How does a small antibody domain hold a surface that is greasy in the middle and charged around the edge? That is the problem posed by this target, a bacterial transcriptional regulator of the Cro/CI family. The binder is a nanobody, which meets the target through three loops, CDR1, CDR2 and CDR3. Every structure and every effect on binding described here is a model's reasonable guess, not a laboratory measurement. Residues are numbered sequentially along each chain shown.

Target: MRKKKKSSFESSIHVYRAMARMTQQDLANRVGVSRQTIIQLERNKYNPSLLLAHDIANVFGVTIDDVFTFKETLNDDVEQEA

Starting binder, the first parent: QVQLQESGGGLVQAGGSLRLSCAASGSGFSLYAIGWYRQAPGKQREFVAISFRRTTRYAGSVKGRFTISRDNAKNTVYLQMNSLEPEDTAVYYCNVDYFHREYWGQGTQVTVSA

Computed backbone of the complex, before any changes:
């Protein structure tokens, strides 16, 4: 295992939603979650399941890495959401 | 901090073409959602086109005539404007969204004469 790394991400869901002219509720309906879940994802406050991340990327016709930009920290174990 | 410099505006006759450029400073250019907006005198600023990663979108009024493209090596986004009409006359602004932070350029004038 590598040194003490913690992965995190920033979402670009709001960009892709705007490009598709889609509301938060529209996206939520398409991927089977609440509007609040989409809001929390856009605020980087919710760690989606792999399948949810895949379904979101599929709505926009792109990849998970297009929607979520991952980064690592090498400092202390700062608590992430969930 | 992101700084934007538009160029390529000018006067052109109807049916002509122009290519606008938007040079962006700062790191993380590949993560910028970069687009173009325009504002004619006395009108609200309106969306023209946007590029983010491999995805693009156009306003209906320019679709098929305008093409947005991106050169990550040069930190530059282009707007190729073909078949220009007098109604395309406006100040064109480059816009960046970078993780919910928004940046605007100063604008470049495009004037299309009949």

On the target, Val15, Tyr16 and Met19 form the greasy center, with Glu10, His14, Arg21, Glu42, Asp65 and Asp66 around it. In the starting model, the binder's Ala33, Ile50 and Phe52 cover the center, while its Arg53, Arg54, Asp97 and His100 deal with the polar rim.

Where does the variant with lysine in place of Arg53, tyrosine in place of Arg54 and tyrosine in place of Phe99 land relative to the parent? In CDR2, Arg53 hydrogen-bonds to the target's Asp66 backbone and Thr69, and Arg54 forms a salt bridge with Asp66. In CDR3, Phe99 rests on the target's Glu10 and Thr69.

Prediction: Below it, so the parent stays. The new contacts can't be modelled with confidence. Tyr54 probably hurts by giving up a positive charge that faces Asp66, though three mutations share the result.

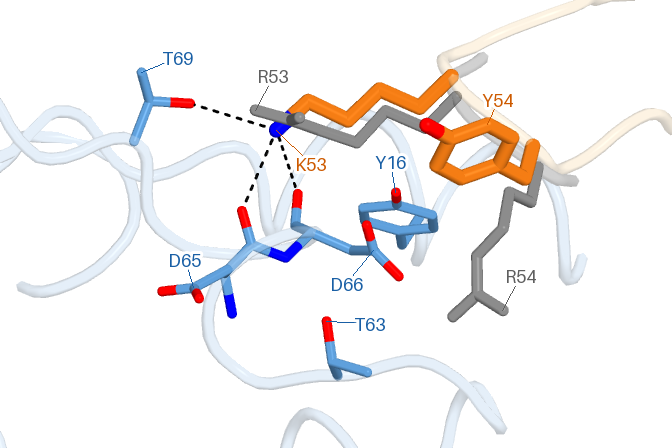
Close-up of lysine in place of Arg53 and tyrosine in place of Arg54 (old side chains gray, new ones orange), with the target's Tyr16, Thr63, Asp65, Asp66 and Thr69 in blue. These views use one predicted model apiece and draw its polar contacts as dashes; the text follows the consensus of the predictions, so the two can differ.

What is the expected binding outcome of glycine in place of Leu31, asparagine in place of Arg53 and glycine in place of Asp97? Leu31, in CDR1, only grazes the target's Thr69; Arg53 holds Asp66 and Thr69; Asp97, in CDR3, hydrogen-bonds to the target's His14.

Prediction: Probably much diminished binding; the parent stays. No reliable picture of the new contacts emerges. Charge lost at both 53 and 97 is a plausible cause, but the mutations are not separated.

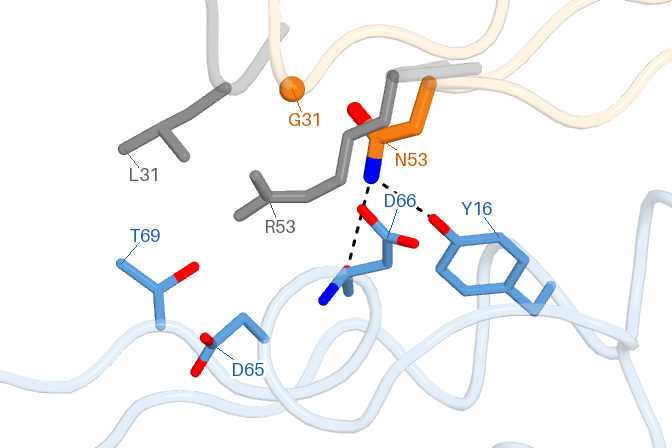
Close-up of asparagine in place of Arg53 and glycine in place of Leu31, with the target's Tyr16, Asp65, Asp66 and Thr69.

Does the variant with leucine in place of Thr55, glutamine in place of Asp97 and serine in place of Phe99 outperform the parent at binding? Thr55, in CDR2, sits against the target's Met19, Asp97 bonds to His14, and Phe99 covers Glu10 and Thr69.

Prediction: No, it underperforms by a wide margin, and the parent stays. The model is unsure where the new side chains go. Ser99 is too small to replace an aromatic ring, which may be part of the loss.

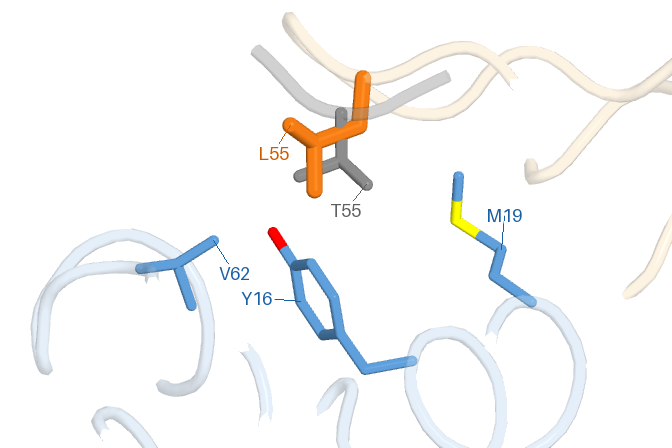
Close-up of leucine in place of Thr55, with the target's Tyr16, Met19 and Val62.

Where does the variant with asparagine in place of Arg53, threonine in place of Arg54 and asparagine in place of Asp97 land? The two arginines both engage the target's Asp66, and Asp97 engages His14.

Prediction: Far below the parent, which stays. The replacements have no dependable modelled contacts. All three are uncharged, so the likely trouble is that the charged rim loses its partners.

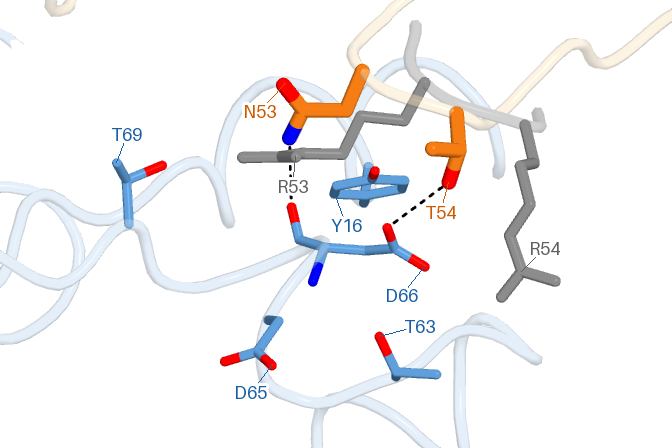
Close-up of asparagine in place of Arg53 and threonine in place of Arg54, with the target's Tyr16, Thr63, Asp65, Asp66 and Thr69.

What is the expected binding outcome of methionine in place of Ile50, a lone mutation in CDR2? Ile50 lies against the target's Met19.

Prediction: Probably unchanged binding, so the parent is kept. Met50 still lies against Met19, presumably because one greasy side chain can stand in for another here.

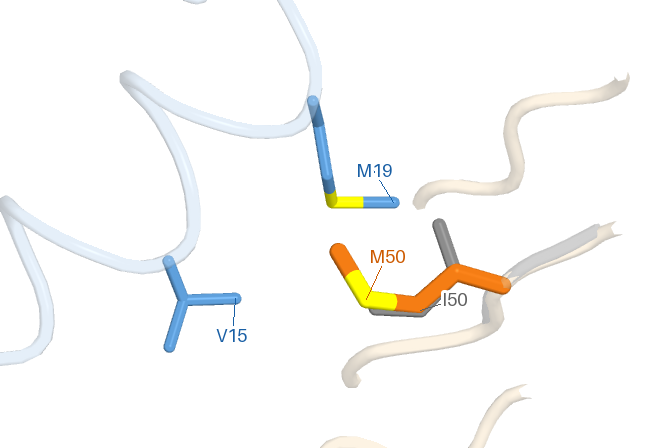
Close-up of methionine in place of Ile50, with the target's Val15 and Met19.

Does the variant with lysine in place of Arg54, methionine in place of Thr55 and alanine in place of Asp97 outperform the parent? The old residues touch the target's Asp66, Met19 and His14 respectively.

Prediction: No, it falls far short, and the parent stays. The new contacts remain unclear. Lys54 keeps its positive charge, so suspicion falls more on the bulkier Met55 or on Ala97, which cannot hydrogen-bond to His14 through its side chain.

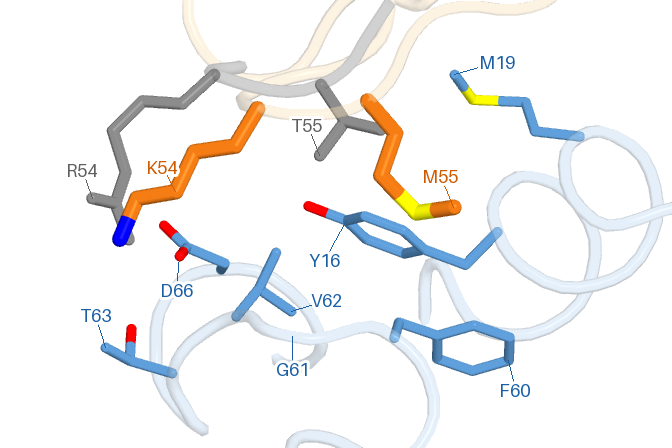
Close-up of methionine in place of Thr55 and lysine in place of Arg54, with the target's Tyr16, Met19, Phe60, Gly61, Val62, Thr63 and Asp66.

Where does the variant with serine in place of Thr55, and nothing else, land? Thr55 sits against the target's Met19.

Prediction: Above it; this variant becomes the new parent. Ser55 still touches Met19. It is slightly smaller, which may ease the fit, but the contacts themselves don't explain the gain.

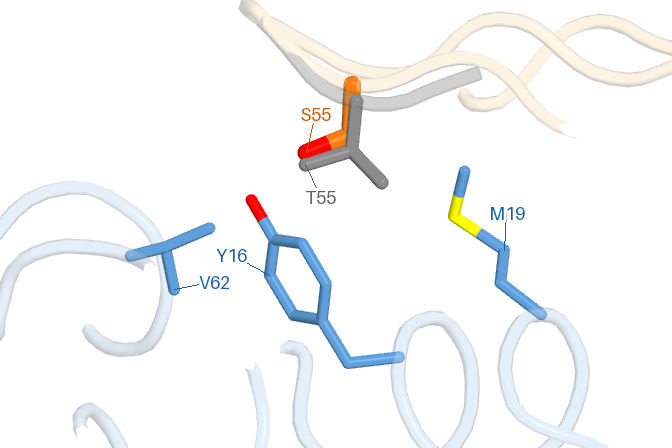
Close-up of serine in place of Thr55, with the target's Tyr16, Met19 and Val62.

What is the expected binding outcome of asparagine in place of Leu31, arginine in place of Ile50 and tyrosine in place of His100? Leu31 now rests on the target's Thr69, Ile50 covers Met19, and His100, in CDR3, bonds to His14 and the backbone of Glu42.

Prediction: Probably much diminished binding; the parent stays. The model offers no firm contacts for the new residues. Arg50 likely suffers from placing a charge against greasy Met19, though it doesn't act alone.

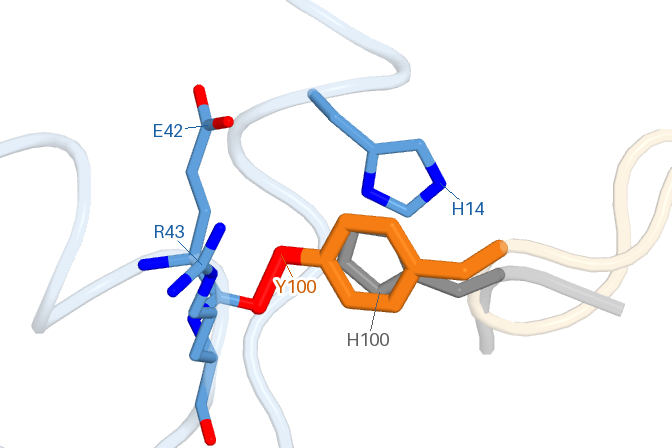
Close-up of tyrosine in place of His100, with the target's His14, Glu42 and Arg43.

Does the variant with lysine in place of Arg53, tried alone, outperform the parent? Arg53 bonds to the target's Asp66 backbone and to Thr69.

Prediction: No, they perform alike, and the parent is kept. Lys53 holds those bonds and adds one to the backbone of Asp65. The retained positive charge probably explains the tie.

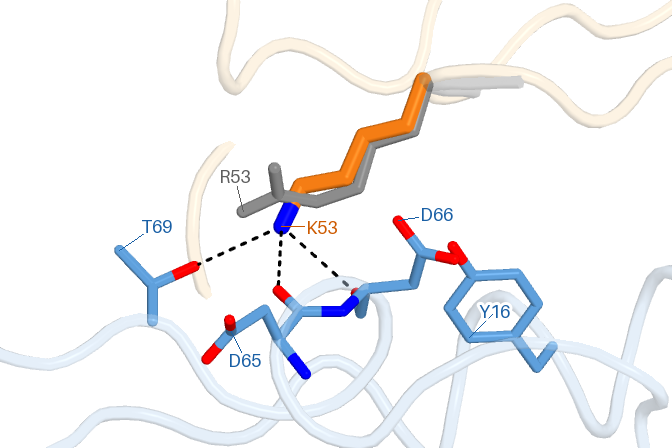
Close-up of lysine in place of Arg53, with the target's Tyr16, Asp65, Asp66 and Thr69.

Where does the variant with aspartate in place of Leu31, threonine in place of Ile50 and glycine in place of Arg53 land? The old residues meet the target's Thr69, Met19, and Asp66 with Thr69, in that order.

Prediction: Far below the parent, which stays. Its contacts can't be placed with confidence. Gly53 has no side chain to offer Asp66, one likely cause among three mutations.

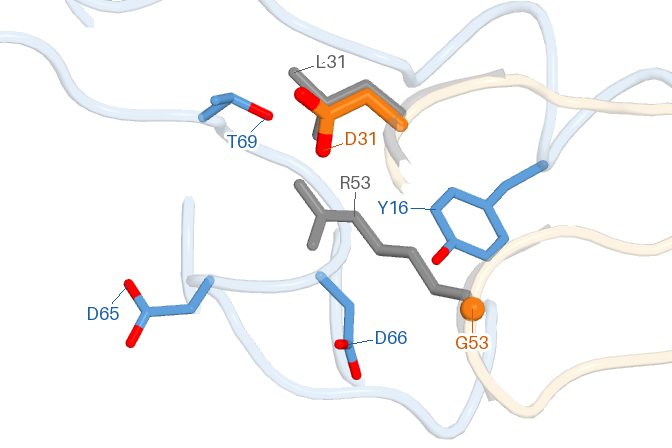
Close-up of glycine in place of Arg53 and aspartate in place of Leu31, the variant laid onto the earlier design's pose, with the target's Tyr16, Asp65, Asp66 and Thr69.

What is the expected binding outcome of histidine in place of Leu31, tyrosine in place of Arg53 and histidine in place of Phe99? All three old residues touch the target's Thr69; Arg53 also holds Asp66, and Phe99 also covers Glu10.

Prediction: Probably much diminished binding, with the parent unchanged. The new arrangement is uncertain. Tyr53 lacks the positive charge that suits Asp66, which may contribute.

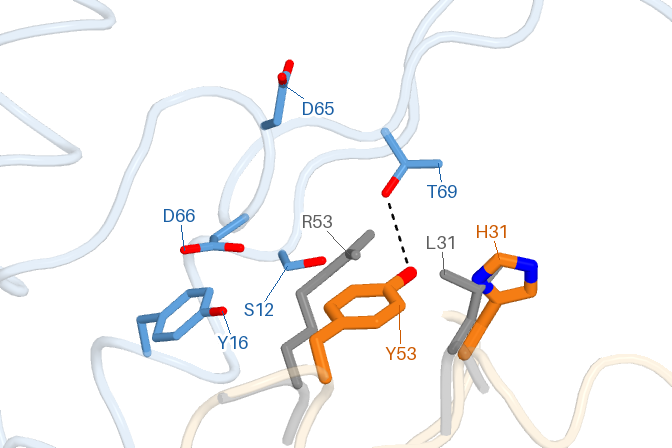
Close-up of tyrosine in place of Arg53 and histidine in place of Leu31, with the target's Ser12, Tyr16, Asp65, Asp66 and Thr69.

Does the variant with tyrosine in place of Ala33, tyrosine in place of Ile50 and arginine in place of Ser55 outperform the parent? Ala33, in CDR1, touches the target's Val15; Ile50 and Ser55 both touch Met19.

Prediction: No, it underperforms heavily, and the parent stays. No trustworthy contacts are modelled. Every replacement is larger, so crowding at the greasy center is a reasonable suspicion.

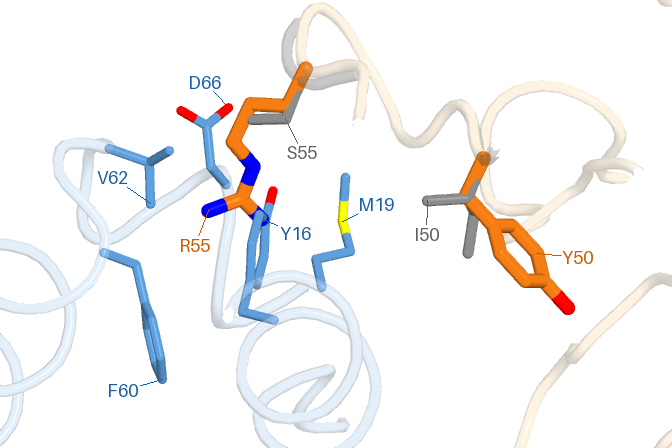
Close-up of arginine in place of Ser55 and tyrosine in place of Ile50, the variant laid onto the earlier design's pose, with the target's Tyr16, Met19, Phe60, Val62 and Asp66.

Where does the variant with proline in place of Phe52, tyrosine in place of Arg53 and glutamine in place of Arg54 land? Phe52, in CDR2, covers the target's Ser12, Val15 and Tyr16, while the arginines hold Asp66.

Prediction: Far below the parent, which stays. The new contacts are not resolved. The variant gives up an aromatic ring and two positive charges together, a likely but unseparated cause.

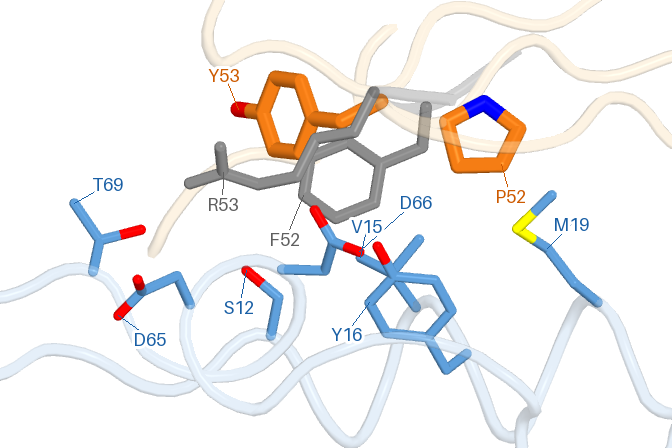
Close-up of tyrosine in place of Arg53 and proline in place of Phe52, the variant laid onto the earlier design's pose, with the target's Ser12, Val15, Tyr16, Met19, Asp65, Asp66 and Thr69.

What is the expected binding outcome of lysine in place of Arg53, glutamate in place of Tyr58 and lysine in place of His100? Arg53 holds the target's Asp66 and Thr69, Tyr58 in CDR2 has no steady contact, and His100 bonds to His14 and the Glu42 backbone.

Prediction: Probably improved binding; this is the new parent. Lys53 bonds to the backbones of Asp65 and Asp66, and Glu58 still touches nothing steadily. Lys100 loses the bond to His14 but keeps the one to Glu42's backbone and lies against that residue, where its positive charge may help. Lysine at 53 made no difference alone, so the gain probably involves the other two.

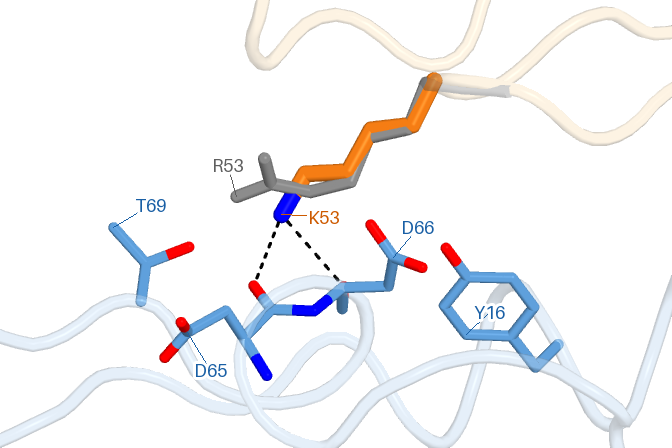
Close-up of lysine in place of Arg53, with the target's Tyr16, Asp65, Asp66 and Thr69.

Does the variant with leucine in place of Ile50, arginine in place of Lys53 and asparagine in place of Asp97 outperform the parent? Ile50 covers the target's Met19, Lys53 holds Asp65 and Asp66, and Asp97 bonds to His14.

Prediction: No, it falls far behind, and the parent stays. Its contacts are not confidently modelled. The first two mutations swap like for like, so Asn97, without aspartate's charge, is the likelier culprit.

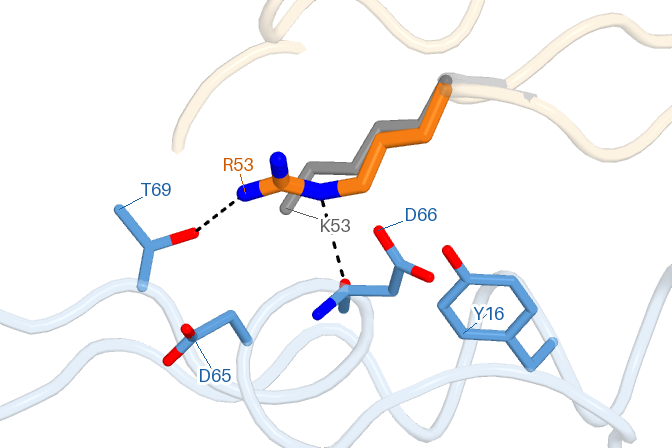
Close-up of arginine in place of Lys53, with the target's Tyr16, Asp65, Asp66 and Thr69.

Where does the variant with glutamate in place of Gly28, glutamate in place of Ser30 and lysine in place of Arg54 land? Gly28 and Ser30, in CDR1, have no steady contact; Arg54 forms its salt bridge with the target's Asp66.

Prediction: Above it, and it becomes the new parent. Yet none of the three new residues makes a steady contact, and the salt bridge is gone. The contacts don't explain the gain, and no single mutation can claim it.

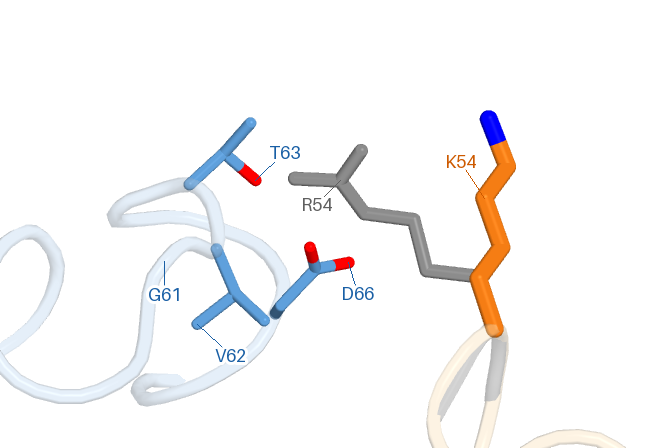
Close-up of lysine in place of Arg54, with the target's Gly61, Val62, Thr63 and Asp66.

What is the expected binding outcome of tryptophan in place of Ile50, leucine in place of Phe52 and valine in place of Ser55? Ile50 and Ser55 touch the target's Met19; Phe52 spans Ser12, Val15, Tyr16 and Met19.

Prediction: Probably much diminished binding; the parent stays. Trp50 reaches Val15, Tyr16 and Met19, but Leu52 keeps only Tyr16, and Val55 moves to Val62 and Asp66. The binder's Lys53 also lets go of Asp66, turning to Phe68 and Thr69. The smaller, non-aromatic Leu52 likely covers the center less well, though the mutations came together.

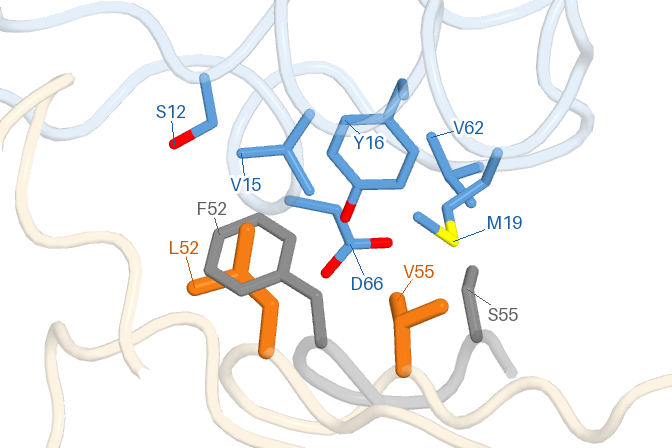
Close-up of leucine in place of Phe52 and valine in place of Ser55, with the target's Ser12, Val15, Tyr16, Met19, Val62 and Asp66.

Which design is the overall best? It is the last parent, carrying Glu28, Glu30, Lys53, Lys54, Ser55, Glu58 and Lys100. It is predicted to bind far better than the start, with moderate confidence in its modelled interface.

Final binder: QVQLQESGGGLVQAGGSLRLSCAASGSEFELYAIGWYRQAPGKQREFVAISFKKSTREAGSVKGRFTISRDNAKNTVYLQMNSLEPEDTAVYYCNVDYFKREYWGQGTQVTVSA

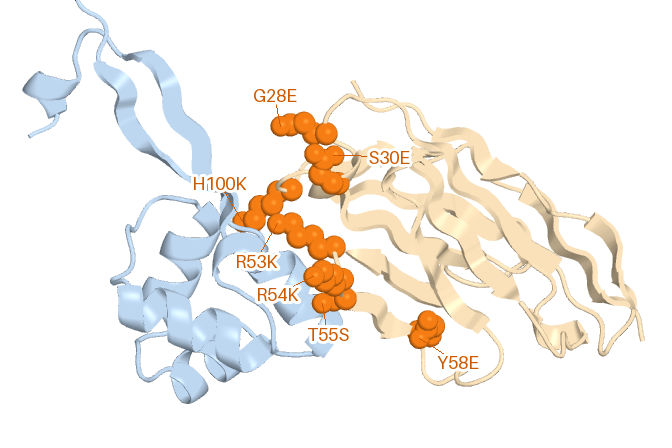
The whole final complex, target pale blue and binder pale orange, with the side chains that differ from the start as orange spheres.

What, then, does this target want from a binder? For its greasy center, the predictions favor a medium-sized greasy residue at 50, where isoleucine and methionine do equally well, an aromatic phenylalanine at 52, and a small serine at 55. Larger residues at 55 appear only in losing variants, always in company. Ala33 and Leu31 are also best left alone, on thinner evidence.

For the acidic rim, they favor a positive charge at 53, lysine or arginine alike; uncharged replacements there all fall in losing groups. Lysine at 100 suits the surroundings of the target's Glu42, and lysine at 54 is acceptable in the best design even without a steady contact. Asp97, facing the target's His14, looks like the residue to protect: every variant that replaces it does far worse, although none tests it alone. Phe99 likewise has no successful substitute. The glutamates at 28, 30 and 58 accompany gains that the contacts leave unexplained, so they are worth testing one at a time.